# Mutating an antibody Fv against a Bartonella TusA family protein

The target was a sulfurtransferase TusA family protein from Bartonella: MRRLLRRQANHKQRNRSGNYLVVEKSFIYDLCGLKCPLVLLKARKKRHLLPNNITLVILSDDPLAPLDIANYCQHNNYDFKKRLENHIHHLFIIPRQNT

The starting Fv, with its heavy and light chains each numbered sequentially: VH: EVQLVESGGGLIQPGGSLRLSCVVSGFTVSSRGMSWIRQAPGKGLEWVSVITGNGDTFYADSVKGRFTISRDSSQNTLYLQMNSLRAEDTAVYYCARLFMGFDAWGQGTLVTVSS VL: DIQMTQSPSPLSASVGDRVTITCQASQDIYGNLNWYQQKPGKAPKLLIHDADDLQAGVPSRFSGSGSGTDFTFTISSLQPEDIATYYCQQGYSDSTTFGGGTKVEIK

Here is the predicted structure of the unmutated complex.
Amino acid sequence: MRRLLRRQANHKQRNRSGNYLVVEKSFIYDLCGLKCPLVLLKARKKRHLLPNNITLVILSDDPLAPLDIANYCQHNNYDFKKRLENHIHHLFIIPRQNT
Amino acid sequence: EVQLVESGGGLIQPGGSLRLSCVVSGFTVSSRGMSWIRQAPGKGLEWVSVITGNGDTFYADSVKGRFTISRDSSQNTLYLQMNSLRAEDTAVYYCARLFMGFDAWGQGTLVTVSS
Amino acid sequence: DIQMTQSPSPLSASVGDRVTITCQASQDIYGNLNWYQQKPGKAPKLLIHDADDLQAGVPSRFSGSGSGTDFTFTISSLQPEDIATYYCQQGYSDSTTFGGGTKVEIK
Repeated sequence: MRRLLRRQANHKQRNRSGNYLVVEKSFIYDLCGLKCPLVLLKARKKRHLLPNNITLVILSDDPLAPLDIANYCQHNNYDFKKRLENHIHHLFIIPRQNT
Repeated sequence: EVQLVESGGGLIQPGGSLRLSCVVSGFTVSSRGMSWIRQAPGKGLEWVSVITGNGDTFYADSVKGRFTISRDSSQNTLYLQMNSLRAEDTAVYYCARLFMGFDAWGQGTLVTVSS
Repeated sequence: DIQMTQSPSPLSASVGDRVTITCQASQDIYGNLNWYQQKPGKAPKLLIHDADDLQAGVPSRFSGSGSGTDFTFTISSLQPEDIATYYCQQGYSDSTTFGGGTKVEIK
């Protein structure tokens, strides 16, 4: 089931002419309780089930998940962000536009 | 072992209010998305509402403005406050956990809205 | 809302038959489709998530496939204990929706 984060990060970016761009939606995928490599396998499949204008946010409490997801993003040319809140990793798999 | 137990169903007149409870065990109610799903007698499944792990709430259009989903982590309980009840709200109400689908369900509680 | 249309409903088959249930979404859900079994008097049970991933403990005679808008659920050899109603459910949008269900009966 797709869950929207609150749009905490409607990022406004200026293009070269000074116009604002609004960056798109996120899909939260809660994989807490799973261990790698299962976290990576489920995240990879879900990324393929989402269009390129949606950021996939993986929630995981496995300490190996940030490394596995970062490597996945590097090998697949996704941008990667991470945030740790309350012992839960928030791992952002961000498609790059125009690649 | 994961268990979900609904309660609070019963017979109520149209326009009345009722609060359903779902006590969970084997996990913390706030650690996952939690949902209410209903089934009218002899009919299919209808999603009602969800509260996400971070506390965001979503509602089916048919209940928006009348129903409120909430939770109490200290009692490990999910709630559904139902106001302005209508005959079409008559159903068995299930609580369910969201973990790669609705992977755990209670046995349901019957709500009958009838004159 | 994304509407989910199941067919056939109802379905009668003999023990040992291959049973196929289809589910069609009113718009692209990519593969974010789950399948549930509900036996009479019981709560639903999740069998398959994300089109083709079997839940733990689900017998291998159950399978799913599809992407986009068209999805298929298959029981390779129908057993007596498979008498149930089967529901699809899209997990793509914020307002998840279920199909109307397919009641499977033994003839």

All the structures and effects on binding described here came from a prediction model, and none was measured at the bench.

Trial 1. Light D94N was predicted to be harmful. The aspartate had rested against target L4, whereas the asparagine lay against L5, and the backbone hydrogen bond between light G91 and target R2 disappeared. The mutation kept the size of the side chain but removed a negative charge beside the target's arginine-rich N-terminus, which may explain the cost. The starting design remained the reference.

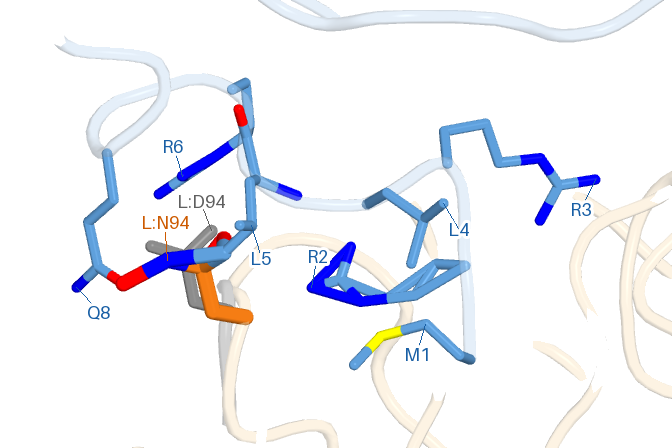
Light D94N near target R2, L4 and L5, with the old side chain in gray, the new one in orange and the target's residues in blue. Throughout, dashed lines are the polar contacts of just the one model drawn; a bond that most other predictions lack is treated as absent in the text.

Trial 2. With heavy R32K, heavy D56N and light Y92F together, computed binding went up. In CDR-H1, the lysine preserved the arginine's salt bridge to target D30 and its hydrogen bond to the backbone of C32. Heavy N56 gave up the aspartate's salt bridge to target R6 and found no lasting partner. In CDR-L3, light F92 still covered target L50 and P51 and now also reached I54, a hydrophobic patch that plausibly suited a ring without a hydroxyl. The bond from light G91 to target R2 was lost here too, so it was evidently dispensable. No single mutation could be credited, and all three were carried into the new reference.

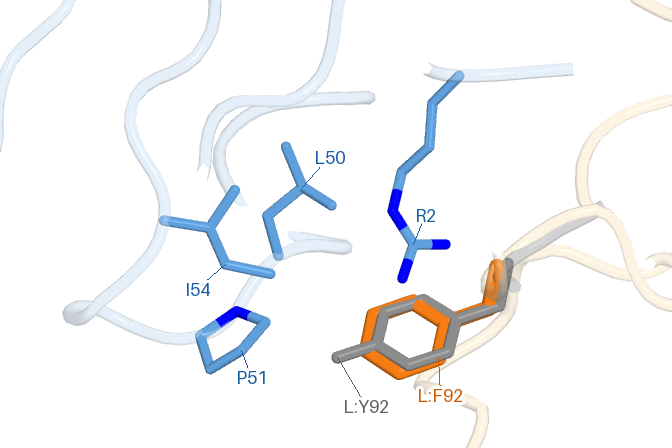
Light Y92F beside target L50, P51 and I54.

Trial 3. Heavy T52F was predicted to be harmless but no help. The threonine in CDR-H2 had made no consistent contact, while the phenylalanine reached target R3. An aromatic ring can lie favorably along an arginine, but this contact near the end of the target chain apparently added little, and the mutation was not kept.

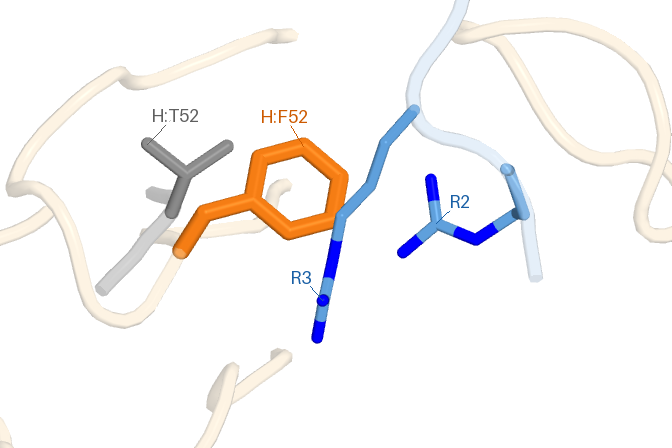
Heavy T52F with target R2 and R3.

Trial 4. Computed binding went down with light S93P. The serine had only grazed target M1, whereas the proline pressed against R2 and R3, and the Fv shifted on the target. Light Y30 picked up contacts with target F27, K46 and L50, but heavy K32 lost its hold on D30 and C32. Proline restricts the backbone, so it may have reshaped CDR-L3 and moved the Fv at the expense of that heavy-chain anchor. The reference stayed as it was.

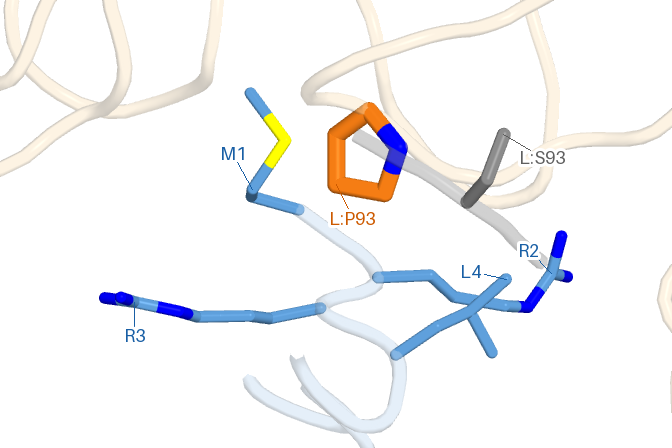
Light S93P near target M1, R2 and R3, with the old binder laid onto the new pose.

Trial 5. The combination of heavy F99S, light D52S and light F92G was predicted to be very harmful. Heavy F99 in CDR-H3 had sat against target L31 and L34, but the serine merely brushed R2. Light G92 had no side chain to cover target L50, P51 and I54, and light S52 offered K45 a hydrogen bond in place of a salt bridge. The Fv moved, and heavy K32 again parted from target D30. Stripping aromatic rings from both hydrophobic patches was a likely cause, although the individual costs could not be separated. None of the mutations was kept.

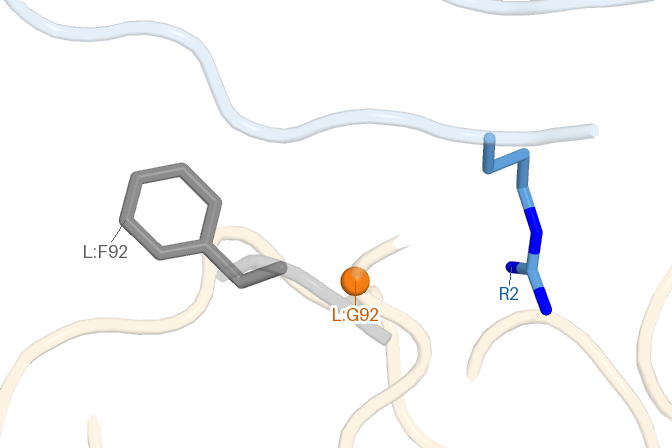
Light F92G and target R2, with the old binder laid onto the new pose.

Trial 6. Light N32K, F92L and D94K together sent computed binding sharply down. The model could no longer place the Fv reliably, so only the old contacts were informative. Light N32 in CDR-L1 had hydrogen-bonded to target K46 and the backbone of L49, light F92 had covered the patch around P51, and light D94 had touched L4. Bringing lysines up to an already basic surface could have caused repulsion, and the leucine may have filled the patch less well. The set was dropped.

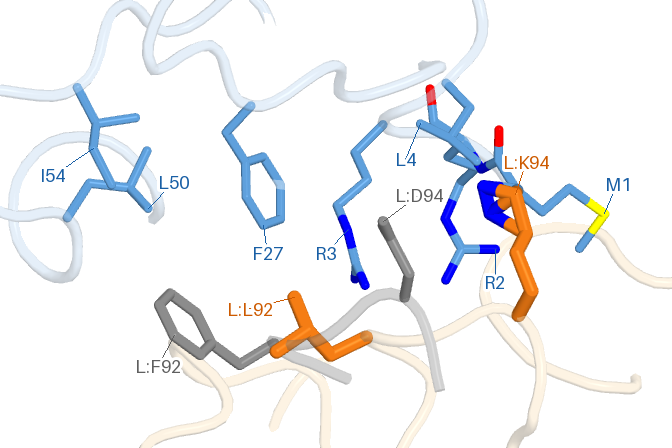
Light F92L and light D94K with target L4, L50 and I54.

Trial 7. Heavy T52W with light N32V and S95F was also predicted to do substantial harm. The tryptophan reached target M1 and R2, while light position 95 stayed out of steady contact. Light V32, whose side chain cannot form hydrogen bonds, left target K46 and L49 and settled against F27. In the shifted complex, light D50 gained a hydrogen bond to target Y29 but lost its backbone bond to K45 and its contact with L49. The valine was a plausible culprit, though it was not tested alone, and the reference was retained.

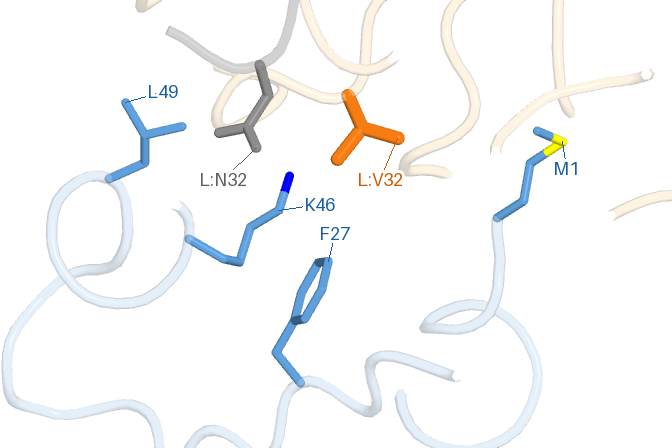
Light N32V among target F27, K46 and L49.

Trial 8. On its own, heavy V50A was predicted to be helpful. This CDR-H2 position touched target M1 both as valine and as alanine, so the contacts did not explain the gain. The smaller side chain may simply have left more room for the target's N-terminus. The mutation was carried forward, and this design became the reference.

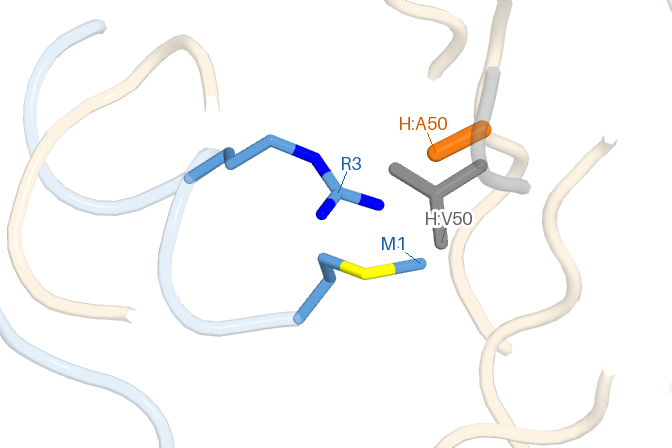
Heavy V50A with target M1 and R3.

Trial 9. Computed binding fell steeply with heavy N56K, heavy F102Y and light D50L. The heavy-chain positions hardly engaged the target: the lysine just skimmed R6, and the tyrosine lost a marginal contact with M1. In CDR-L2, light L50 kept the backbone hydrogen bond to target K45 and lay along K45, K46 and L49, but could not replace the aspartate's salt bridge to K46. Light H49 also switched its hydrogen bond from target K42 to Y29. Hydrophobic contact seemed a poor substitute for charge pairing on this helix, although the other mutations may have contributed. All three were discarded.

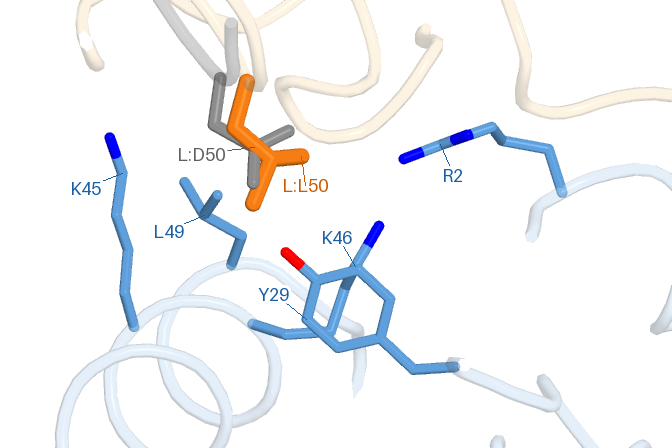
Light D50L against target K45, K46 and L49.

Trial 10. Introducing heavy S35R, light N32D and light D52Y was predicted to be severely harmful. No trustworthy complex emerged. In the reference, heavy S35 had lain at the edge of target M1, light N32 had bonded to K46 and L49, and light D52 had paired with K45. An aspartate at light 32 might seem to suit a nearby lysine, but it cannot donate a hydrogen bond to a backbone carbonyl as asparagine can. The lost salt bridge and the bulky new arginine were other possible causes, and the reference stood.

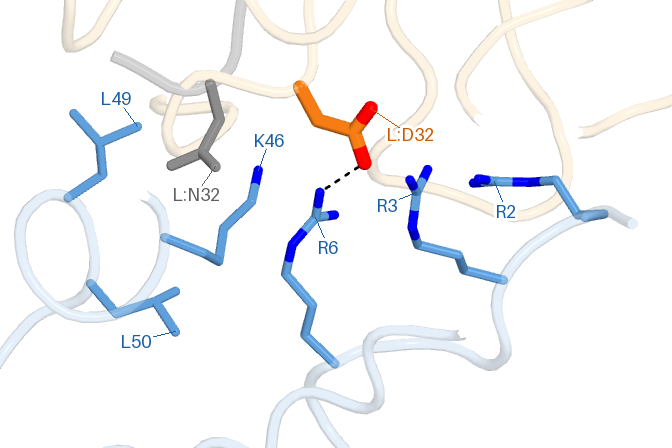
Light N32D with target K46, L49 and L50.

Trial 11. Heavy L98F lowered computed binding. The leucine in CDR-H3 had no persistent target contact in the reference, whereas the phenylalanine met target R16 and S17 in an altered pose. Those polar residues lay outside the established site, which suggested that the larger ring had disturbed the fit more than extended it. The leucine was retained.

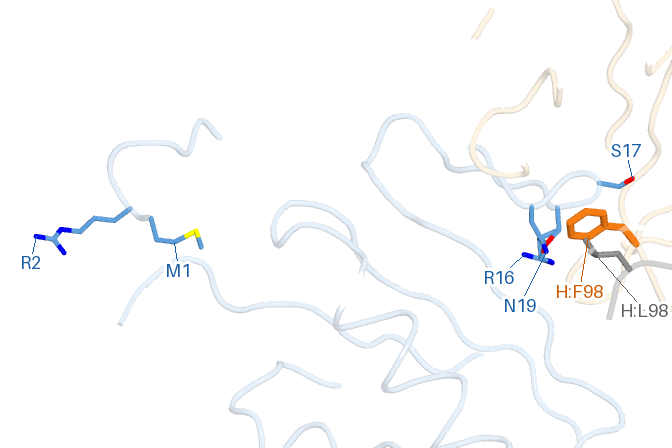
Heavy L98F near target R16 and S17.

Trial 12. Computed binding was essentially unchanged by heavy S35L. Where the serine had scarcely reached target M1, the leucine nestled against M1 and L4, and heavy A50 and L98 also came into contact with L4. As in trial 3, extra contact with the target's N-terminus brought no predicted benefit, perhaps because that segment adapted easily to whatever it met. The mutation was left out.

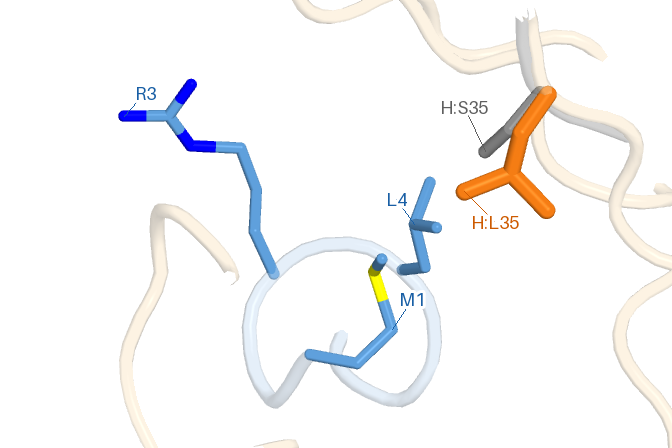
Heavy S35L with target M1 and L4.

Trial 13. Light D50S alone was predicted to be highly harmful. The model found no dependable placement for the Fv. The aspartate had formed a salt bridge with target K46, touched L49 and bonded to K45 through its backbone. Small, polar serine now joined the hydrophobic leucine of trial 9 in faring poorly, and since neither carries a charge, the pairing with K46 was the likeliest requirement. The reference kept its aspartate.

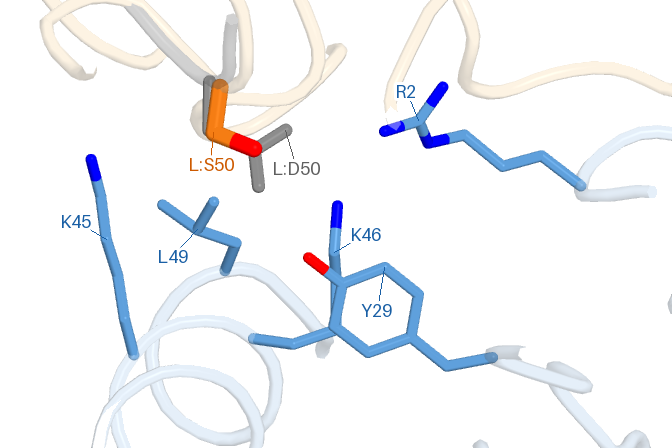
Light D50S near target K45, K46 and L49, with the variant laid onto the earlier design's pose.

Trial 14. With light N32L as the only mutation, computed binding dropped a long way. Again the model could not settle on a complex. Leucine is close to asparagine in size but lacks the amide that had bonded to target K46 and the backbone of L49, so those hydrogen bonds probably mattered more than filling the space. This reading also fitted the lysine, valine and aspartate variants, none of which could both donate and accept as an amide does. The asparagine stayed.

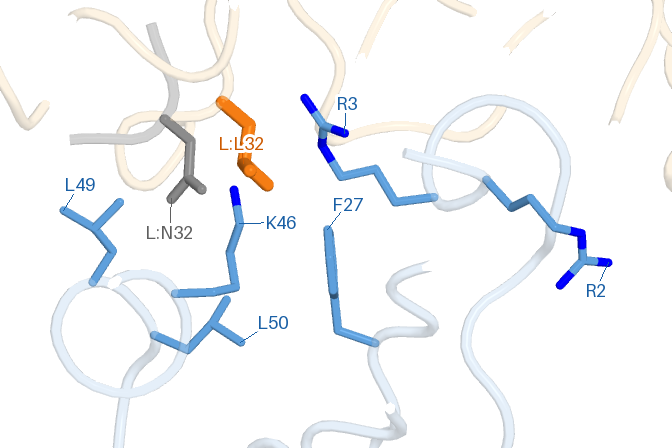
Light N32L with target F27, K46 and L49.

Trial 15. Heavy F102G, light D52E and light S95R were together predicted to be very harmful. Light E52 kept the negative charge but made only glancing contact with target K45, where the aspartate had formed a salt bridge. Heavy position 102 remained at the fringe of target M1, and light R95 found no stable partner. The Fv shifted, separating heavy M100 from target L31 and breaking the hydrogen bonds from light H49 to K42 and light D50 to K45. The glycine may have removed support from beneath CDR-H3, but the cause was not isolated, and the set was not adopted.

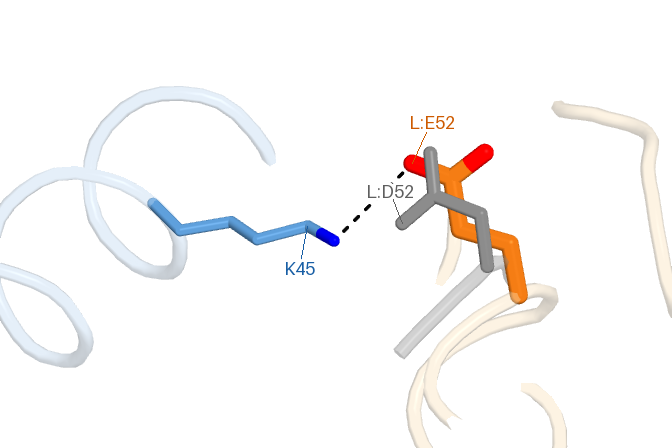
Light D52E beside target K45.

The best design was the reference from trial 8, carrying heavy R32K, V50A and D56N and light Y92F. It was predicted to bind far better than the starting Fv, with a confidently modelled interface.

Its sequence was: VH: EVQLVESGGGLIQPGGSLRLSCVVSGFTVSSKGMSWIRQAPGKGLEWVSAITGNGNTFYADSVKGRFTISRDSSQNTLYLQMNSLRAEDTAVYYCARLFMGFDAWGQGTLVTVSS VL: DIQMTQSPSPLSASVGDRVTITCQASQDIYGNLNWYQQKPGKAPKLLIHDADDLQAGVPSRFSGSGSGTDFTFTISSLQPEDIATYYCQQGFSDSTTFGGGTKVEIK

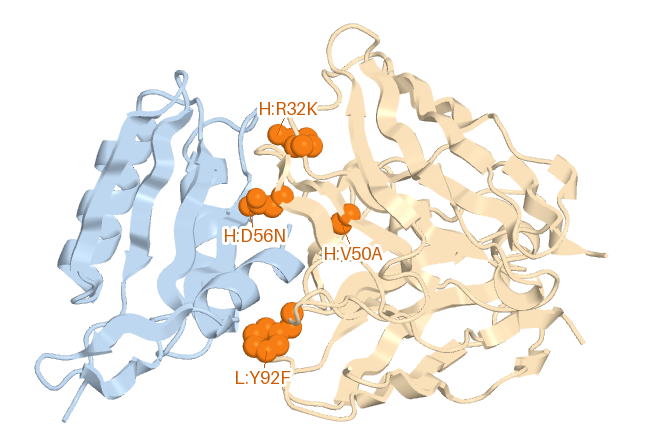
The whole final complex, with the target in pale blue, the binder in pale orange and the side chains that differ from the start as orange spheres.

Overall, the predictions favored a binder that met the target's basic helix, K42, K45 and K46, with short acidic and polar side chains. The clearest needs were an aspartate at light 50 and an asparagine at light 32, each supported by a single mutation. Light D52, D53 and H49 completed that network, although the first was changed only in combinations and the others were never varied.

On either side, the favored designs placed large hydrophobic residues: heavy F99 and M100 over target L31 and L34, and light Y30 and F92 over L49, L50, P51 and I54. A basic residue at heavy 32 paired with target D30, and alanine was preferred to valine at heavy 50. The predictions argued against losing the polar partners of the helix, proline at light 93, a ring at heavy 98 and removing the charge at light 94. Less directly, they also discouraged stripping away the aromatic contacts or adding positive charge near the target's basic residues. Extra bulk against the target's N-terminus brought no predicted gain.